The binder covers a mostly helical surface of a nucleotide modification associated domain-containing protein from an unclassified Prymnesiovirus, where aromatic and aliphatic side chains lie among lysines, arginines and aspartates. The binder is an antibody Fv with a heavy chain (HC) and a light chain (LC). All structures and binding effects here are computed, and none is measured.

Target sequence: MEFTTDRVAQMKAVQDEGLELFKKKNQDYGDAFATYGVVGVLVRMGDKISRLQSVTAKQVSLVDTESLRDTLIDLHNYSAMAIMLLDEDKDKLSNITSK

Starting antibody: VH: QVQLTESGPGLVAPSQSLSITCTVSGFSLTSYTVHWVRQPPGKGLEWLVVILLVDVKGYNSALKSRLSISKDNSKSQVFLKMNSLQTDDTAMYYCARNTYFDYWGQGTTLTVSS VL: DIELTQSPATLSVTPGDSVSLSCRASQSSSTDLHWYQQKSHESPRLLIKYASESVSGIPSRFSGSGSGTDFTLSINSVETEDFGMYFCQQDEMFFSTFGGGTKLEIK

Predicted structure:
Amino acid sequence: MEFTTDRVAQMKAVQDEGLELFKKKNQDYGDAFATYGVVGVLVRMGDKISRLQSVTAKQVSLVDTESLRDTLIDLHNYSAMAIMLLDEDKDKLSNITSK
Amino acid sequence: QVQLTESGPGLVAPSQSLSITCTVSGFSLTSYTVHWVRQPPGKGLEWLVVILLVDVKGYNSALKSRLSISKDNSKSQVFLKMNSLQTDDTAMYYCARNTYFDYWGQGTTLTVSS
Amino acid sequence: DIELTQSPATLSVTPGDSVSLSCRASQSSSTDLHWYQQKSHESPRLLIKYASESVSGIPSRFSGSGSGTDFTLSINSVETEDFGMYFCQQDEMFFSTFGGGTKLEIK
């Protein structure tokens, strides 16, 4: 008997973890990410990608998988936050043009 | 070779403004973030402000009303201004590159005294 | 508003000893924490990035560990050139906070 992995449930679990982390940081920092705008969030994502590339260029067995996983959760959240900021800008532009 | 060099006025009277320049070489300000950090004599480090590789800025919230930062990419210069100086603003002022400050300038001393 | 608490404030040791320096964050569950050494009359020097990643040109006796709120810098077999100040820094969305520092001095 072969068991199939429920990929939707896996995605949901990761997204829930990201949401819980975002809630904690938002309580502590508020809208700090909005200070920098979409472009600033993208710059931060670039930093995280550069770290991941550096870490994974070493042997995988020597990499701290918890640290790697933490960086990936950060990237997941930063992407969502950039979308949130883009949607906010689109709403502002739509309100201007609807007059 | 990556290098950052701060230059400033040295001595300033209370209530005046500070203007300090960080001149960089060996890298482009369009590729790296630059921060300002200060250190009062015999004390620890205090982060002040950042300017990103794009012209986006972040400030230490306790000092935000007195700080401004700008840059000239073509001259490889970052500019710090601080208004309403008091004697407790006396410190070494550093500029540093990146978010895990891999390169620092030598610092420039500011003394706020009458 | 993150506070970083470094302990001890002063650590007196003999060359050859192995030591650990503590940095505790008031909040956060991230590895965006970096360690610096500052010798007298010098600029700070990056030792460890991202809690545990090595930095080119730094002796292998320096290592870092931890995540979230508790971080440790370890120095295996302290050498005379290691005496000075040690700072941790947390980086959250480009906002930085420094710990108060630990002075490593000769016993």

Numbering runs sequentially along each chain and follows no antibody scheme. Antibody residues carry HC or LC, and unlabelled residues belong to the target. Each round mutates the baseline, meaning the best design so far. At the start, HC CDR2 lies against Y36, V39 and V43, while acidic LC residues pair with K25, R44, K48 and R51.

In round 1, the predicted outcome of HC V56→S for engagement of the target is a loss. The valine, in CDR2, rests against Y36, and serine offers that ring less nonpolar surface. The variant yields no reliable pose, however, so the cause is uncertain.

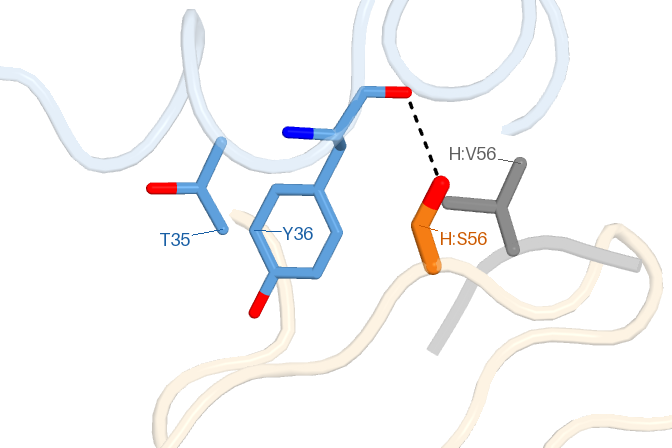
HC V56→S near T35 and Y36, with the old side chain gray, the new one orange and target residues blue. In every panel, a dashed line is a polar contact in that particular model; the text follows the consensus of the predictions, so the two can differ.

With HC V56→S/LC D91→E/LC E92→D in round 2, the binder is predicted to bind less tightly. In the baseline's CDR3, LC D91 forms a salt bridge with R44, and LC E92 bridges to K25 and lies against Y29. Both swaps keep the charge and alter its reach, but without a trustworthy pose their effects cannot be traced.

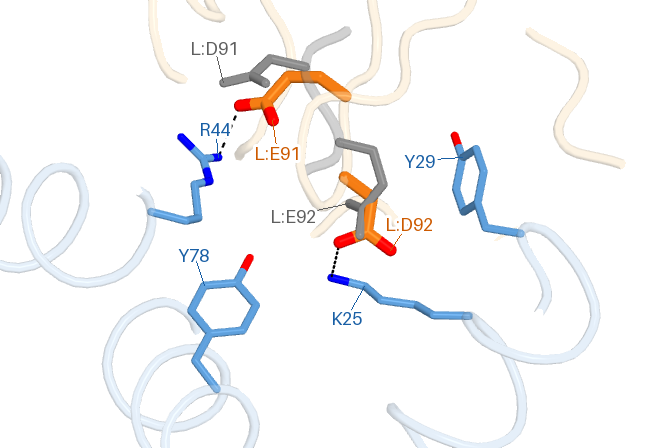
LC D91→E and LC E92→D with K25, Y29, R44 and Y78.

As far as predicted binding goes, round 3's HC K57→Q/LC Y50→R/LC E53→G is strongly detrimental. HC K57 only grazes T35 and Y36, whereas LC Y50 and LC E53, in CDR2, both lean on R51, the glutamate forming a salt bridge. No dependable pose emerges. Removing an acid and adding a positive charge beside R51 is a plausible cause.

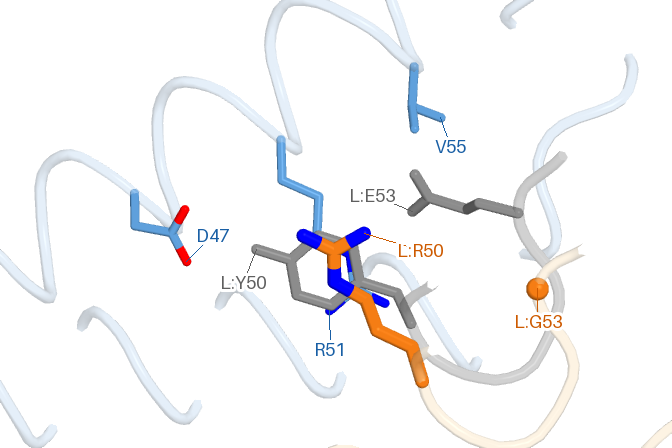
LC Y50→R and LC E53→G with D47, R51 and V55.

Round 4 tests HC T33→S/HC V56→S/LC E92→D, and predicted affinity is higher than the baseline's. HC S56 still touches Y36, and its hydroxyl now hydrogen-bonds to the backbone of Y36 and G40, which valine's side chain cannot do. LC D92 keeps the K25 bridge, leaves Y29 and adds a backbone hydrogen bond with R44. HC position 33, in CDR1, makes no lasting contact before or after. The serine at HC 56 loses on its own, so its effect seems to depend on context, and no single mutation can take the credit. All three enter the baseline.

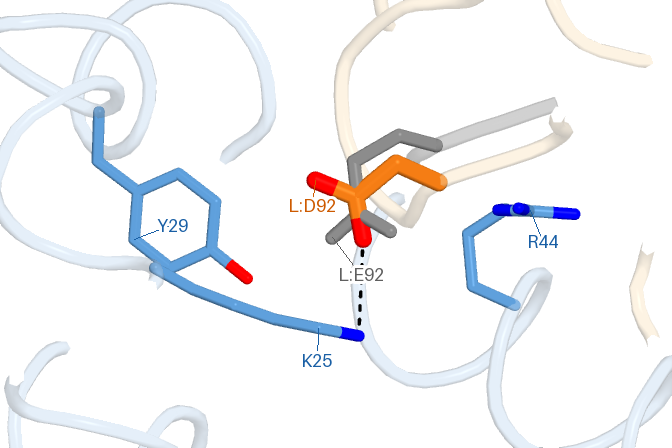
LC E92→D with K25, Y29 and R44.

In round 5, the HC S56→T/LC D91→E/LC F95→L variant is predicted to be a far worse binder than the baseline. Threonine adds a methyl group where serine sits close to the target backbone, and leucine replaces a CDR3 ring that lies on D28 and Y29. The acid facing R44 also lengthens. With no reliable pose, any of these could be responsible.

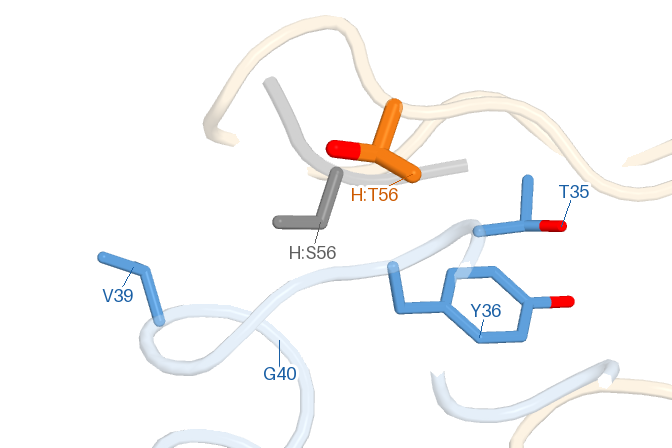
HC S56→T with T35, Y36, V39 and G40.

With LC D91→E alone in round 6, predicted binding rises. Both acids bridge to R44, but glutamate's extra methylene may let the chains settle differently. HC V50 now meets Y36, HC K57 forms a backbone-to-backbone hydrogen bond with Y36, and HC T99 hydrogen-bonds to D47, while several LC backbone hydrogen bonds disappear. A mutation present in two losing combinations can thus help in another setting. It joins the baseline.

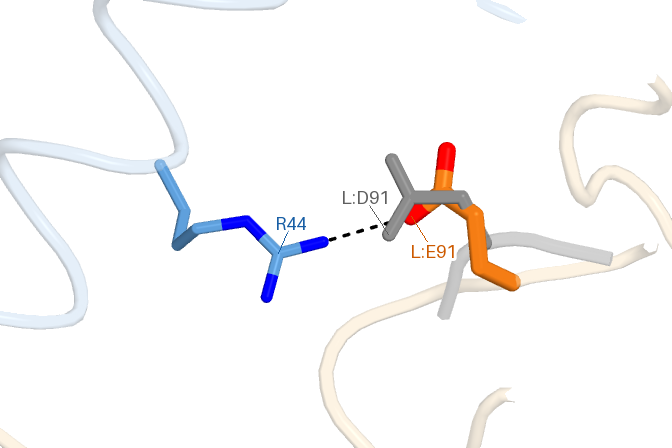
LC D91→E beside R44.

In round 7, the computed outcome of HC G58→Y is a large loss. This CDR2 glycine only brushes T35 and Y36, and the variant has no dependable pose. There may be no room for a ring, or the loop may need glycine's backbone freedom.

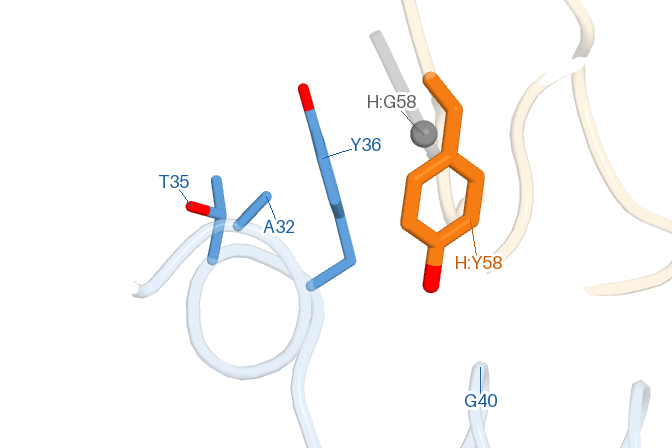
HC G58→Y with A32, T35, Y36 and G40.

With LC T31→S/LC D32→T/LC F95→Y in round 8, the binder is expected to bind much less tightly. LC 31, in CDR1, goes from marginal contact to none that lasts, and LC Y95 lies on Y29 as phenylalanine does. The clearest change is at LC 32, where threonine relieves a like-charge approach to D74 but forfeits the K48 salt bridge. That trade may be costly, though the HC K57 bond to Y36 and the HC T99 bond to D47 also vanish.

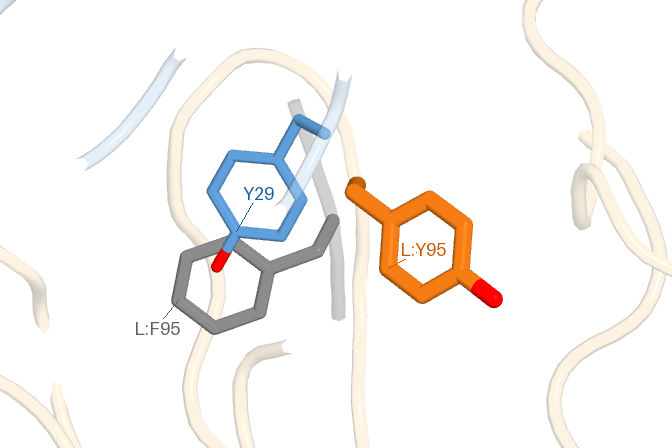
LC F95→Y beside Y29.

For predicted binding, round 9's HC T99→I/LC Y50→L/LC F95→W is detrimental. LC L50 still rests on R51, and LC W95 on Y29. In HC CDR3, isoleucine touches D47 but cannot make threonine's hydrogen bond. A nonpolar group against a carboxylate is a likely cost, although it is not tested separately.

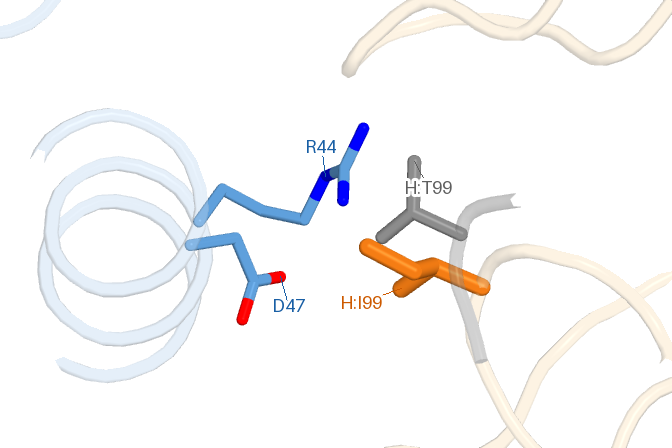
HC T99→I with R44 and D47.

Round 10 brings HC L53→G/HC T99→R/LC S29→G, and predicted affinity is far lower. HC R99 gains a salt bridge with D47 but also approaches the positive R44. Glycine at HC 53 gives up leucine's contact with V43, and other HC CDR2 contacts with Y36 and R44 go too. LC G29 only skims D70, where serine has no steady partner. The new bridge seems unable to offset the repulsion and lost packing.

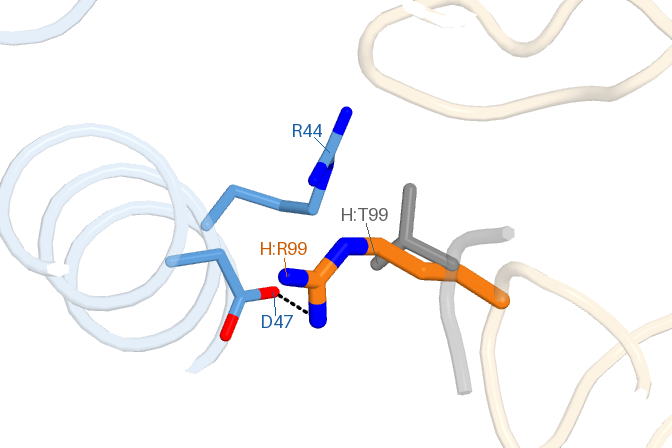
HC T99→R with R44 and D47.

In round 11, the LC Y50→Q variant is predicted to be about as good a binder as the baseline. Glutamine keeps the contact with R51 and adds a backbone hydrogen bond with it, while HC L52 slips off R44. An aromatic ring appears dispensable here, but with no clear gain the baseline keeps tyrosine.

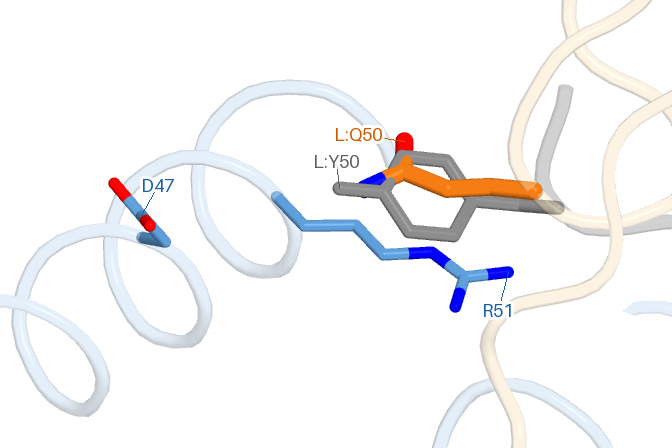
LC Y50→Q with D47 and R51.

With HC Y59→H/LC S29→T/LC D92→N in round 12, predicted binding falls sharply. Histidine loses the tyrosine's contact with T35, and neighbouring HC K57 loses its backbone bonds to T35 and Y36. LC N92 makes a backbone hydrogen bond with R44 but has no charge to pair with K25. LC 29 stays out of steady contact. Both chains give up contacts, and either may account for the drop.

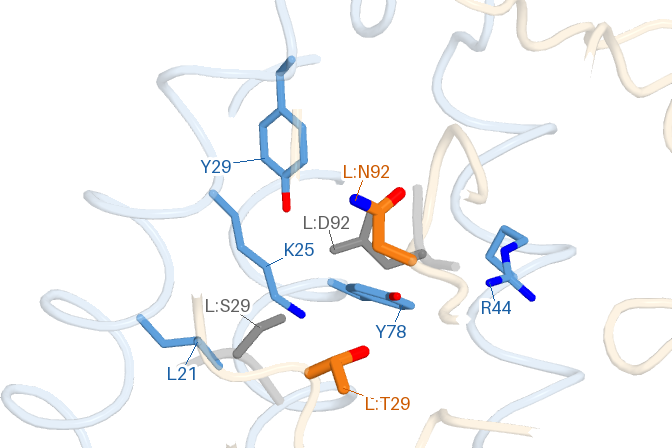
LC D92→N and LC S29→T with L21, K25, Y29, R44 and Y78.

In round 13, the modelled outcome of HC L52→W/HC S56→V/LC S29→V is a large loss. In the baseline, HC L52 nestles among Y36, G40, V43 and R44, where tryptophan may be too bulky. Valine at HC 56 removes the hydroxyl that bonds to the target backbone, and LC S29 has no steady contact to lose. Without a reliable pose, these explanations remain tentative.

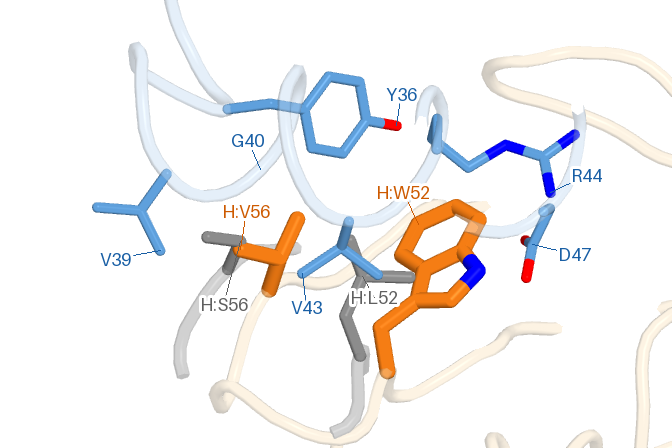
HC L52→W and HC S56→V with Y36, V39, G40, V43, R44 and D47.

With HC L52→P/HC L53→Y/LC D32→S in round 14, the binder is predicted to bind far less tightly. Proline keeps only a glancing contact with Y36, and HC S56 loses its bond to G40. HC Y53 still covers V43. LC S32 reduces the K48 salt bridge to a hydrogen bond. The vacated leucine site and the missing charge are both plausible costs.

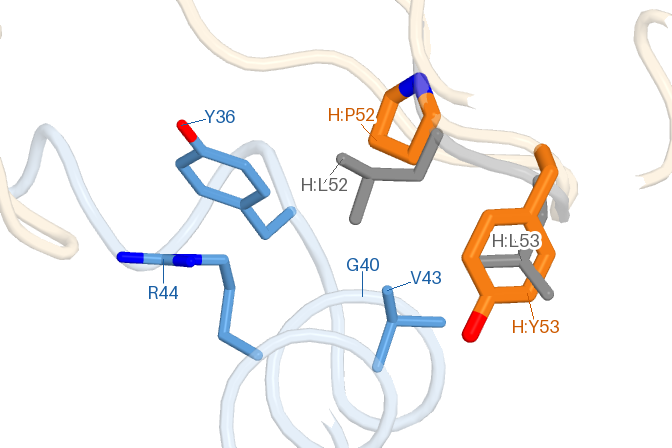
HC L52→P and HC L53→Y with Y36, G40, V43 and R44.

As far as predicted binding goes, LC D92→N alone in round 15 is detrimental. Asparagine has nearly aspartate's shape, so this mainly tests charge. As in round 12, a backbone hydrogen bond with R44 replaces the K25 salt bridge, and here HC T99 also lets go of D47. The result suggests that the acid facing K25 matters.

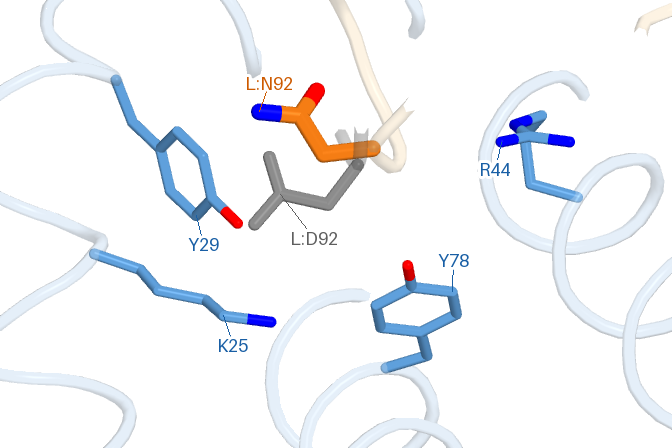
LC D92→N with K25, Y29, R44 and Y78.

Round 16 tests HC L52→N/HC L53→I/LC S29→D, and predicted affinity is lower. Asparagine trades leucine's broad packing for a hydrogen bond to Y36, and nearby HC V50 and HC K57 lose contacts. HC I53 stays on V43, while LC D29 gains a salt bridge with K25. The new polar contacts apparently do not repay the lost packing.

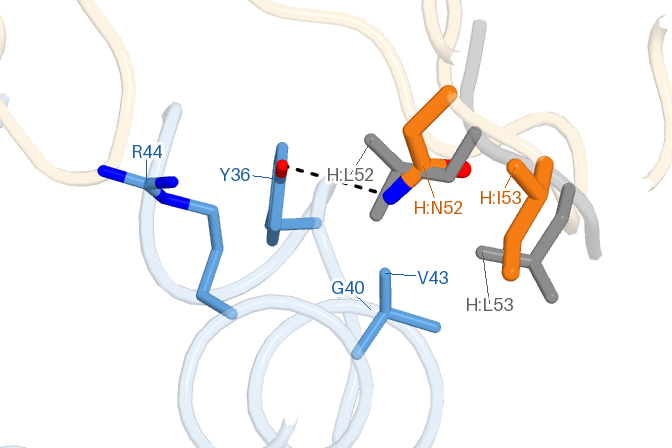
HC L52→N and HC L53→I with Y36, G40, V43 and R44.

In round 17, the LC S30→D variant is predicted to be a worse binder than the baseline. The CDR1 serine touches D70 and hydrogen-bonds to D74. Aspartate reaches K48 for a salt bridge but turns the D74 pairing into a like-charge approach. Since LC D32 already serves K48, a second acid probably adds more repulsion than attraction.

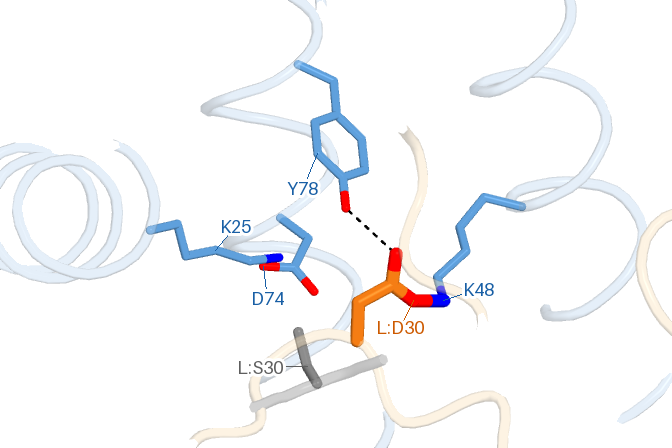
LC S30→D, with the old binder laid onto the new pose, near K25, K48, D74 and Y78.

The best design overall comes from round 6 and carries HC T33→S/HC V56→S/LC D91→E/LC E92→D. It is predicted to bind far better than the starting antibody, with moderate confidence in the modelled interface.

Its sequence: VH: QVQLTESGPGLVAPSQSLSITCTVSGFSLTSYSVHWVRQPPGKGLEWLVVILLVDSKGYNSALKSRLSISKDNSKSQVFLKMNSLQTDDTAMYYCARNTYFDYWGQGTTLTVSS VL: DIELTQSPATLSVTPGDSVSLSCRASQSSSTDLHWYQQKSHESPRLLIKYASESVSGIPSRFSGSGSGTDFTLSINSVETEDFGMYFCQQEDMFFSTFGGGTKLEIK

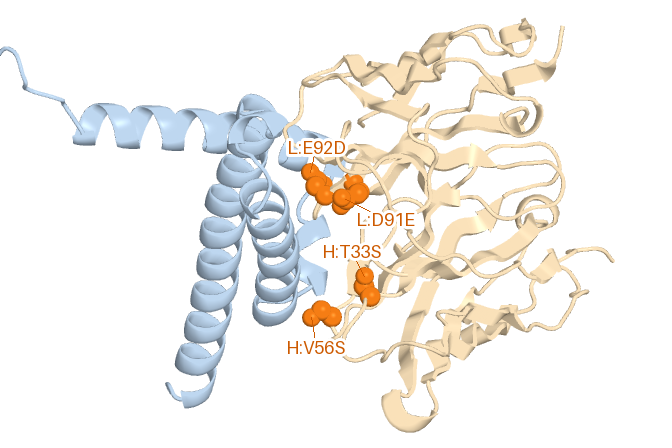
The final complex, with the target pale blue, the binder pale orange and side chains that differ from the start as orange spheres.

The predictions favor a close nonpolar fit over Y36, V39, G40 and V43, supplied by HC L52, HC L53 and HC V54. Every variant replacing HC L52 fares worse, though always alongside other mutations. Nearby, they favor a small hydroxyl at HC 56, in the company of the other retained mutations, and glycine at HC 58. LC M93, LC F94 and LC F95 cover the aromatic region around F22, Y29, F33 and Y78, although their individual importance is not isolated.

For the target's basic residues, the predictions favor acids: glutamate at LC 91 for R44 and aspartate at LC 92 for K25, with less direct support for LC D32 at K48 and LC E53 at R51. LC 50 accepts tyrosine or glutamine. For the target's acids, they favor neutral hydroxyls, with HC T99 at D47 and LC S30 at D74. They argue against bulk at HC 58, against neutralizing the partner of K25, and against adding a salt bridge that also brings like charges together.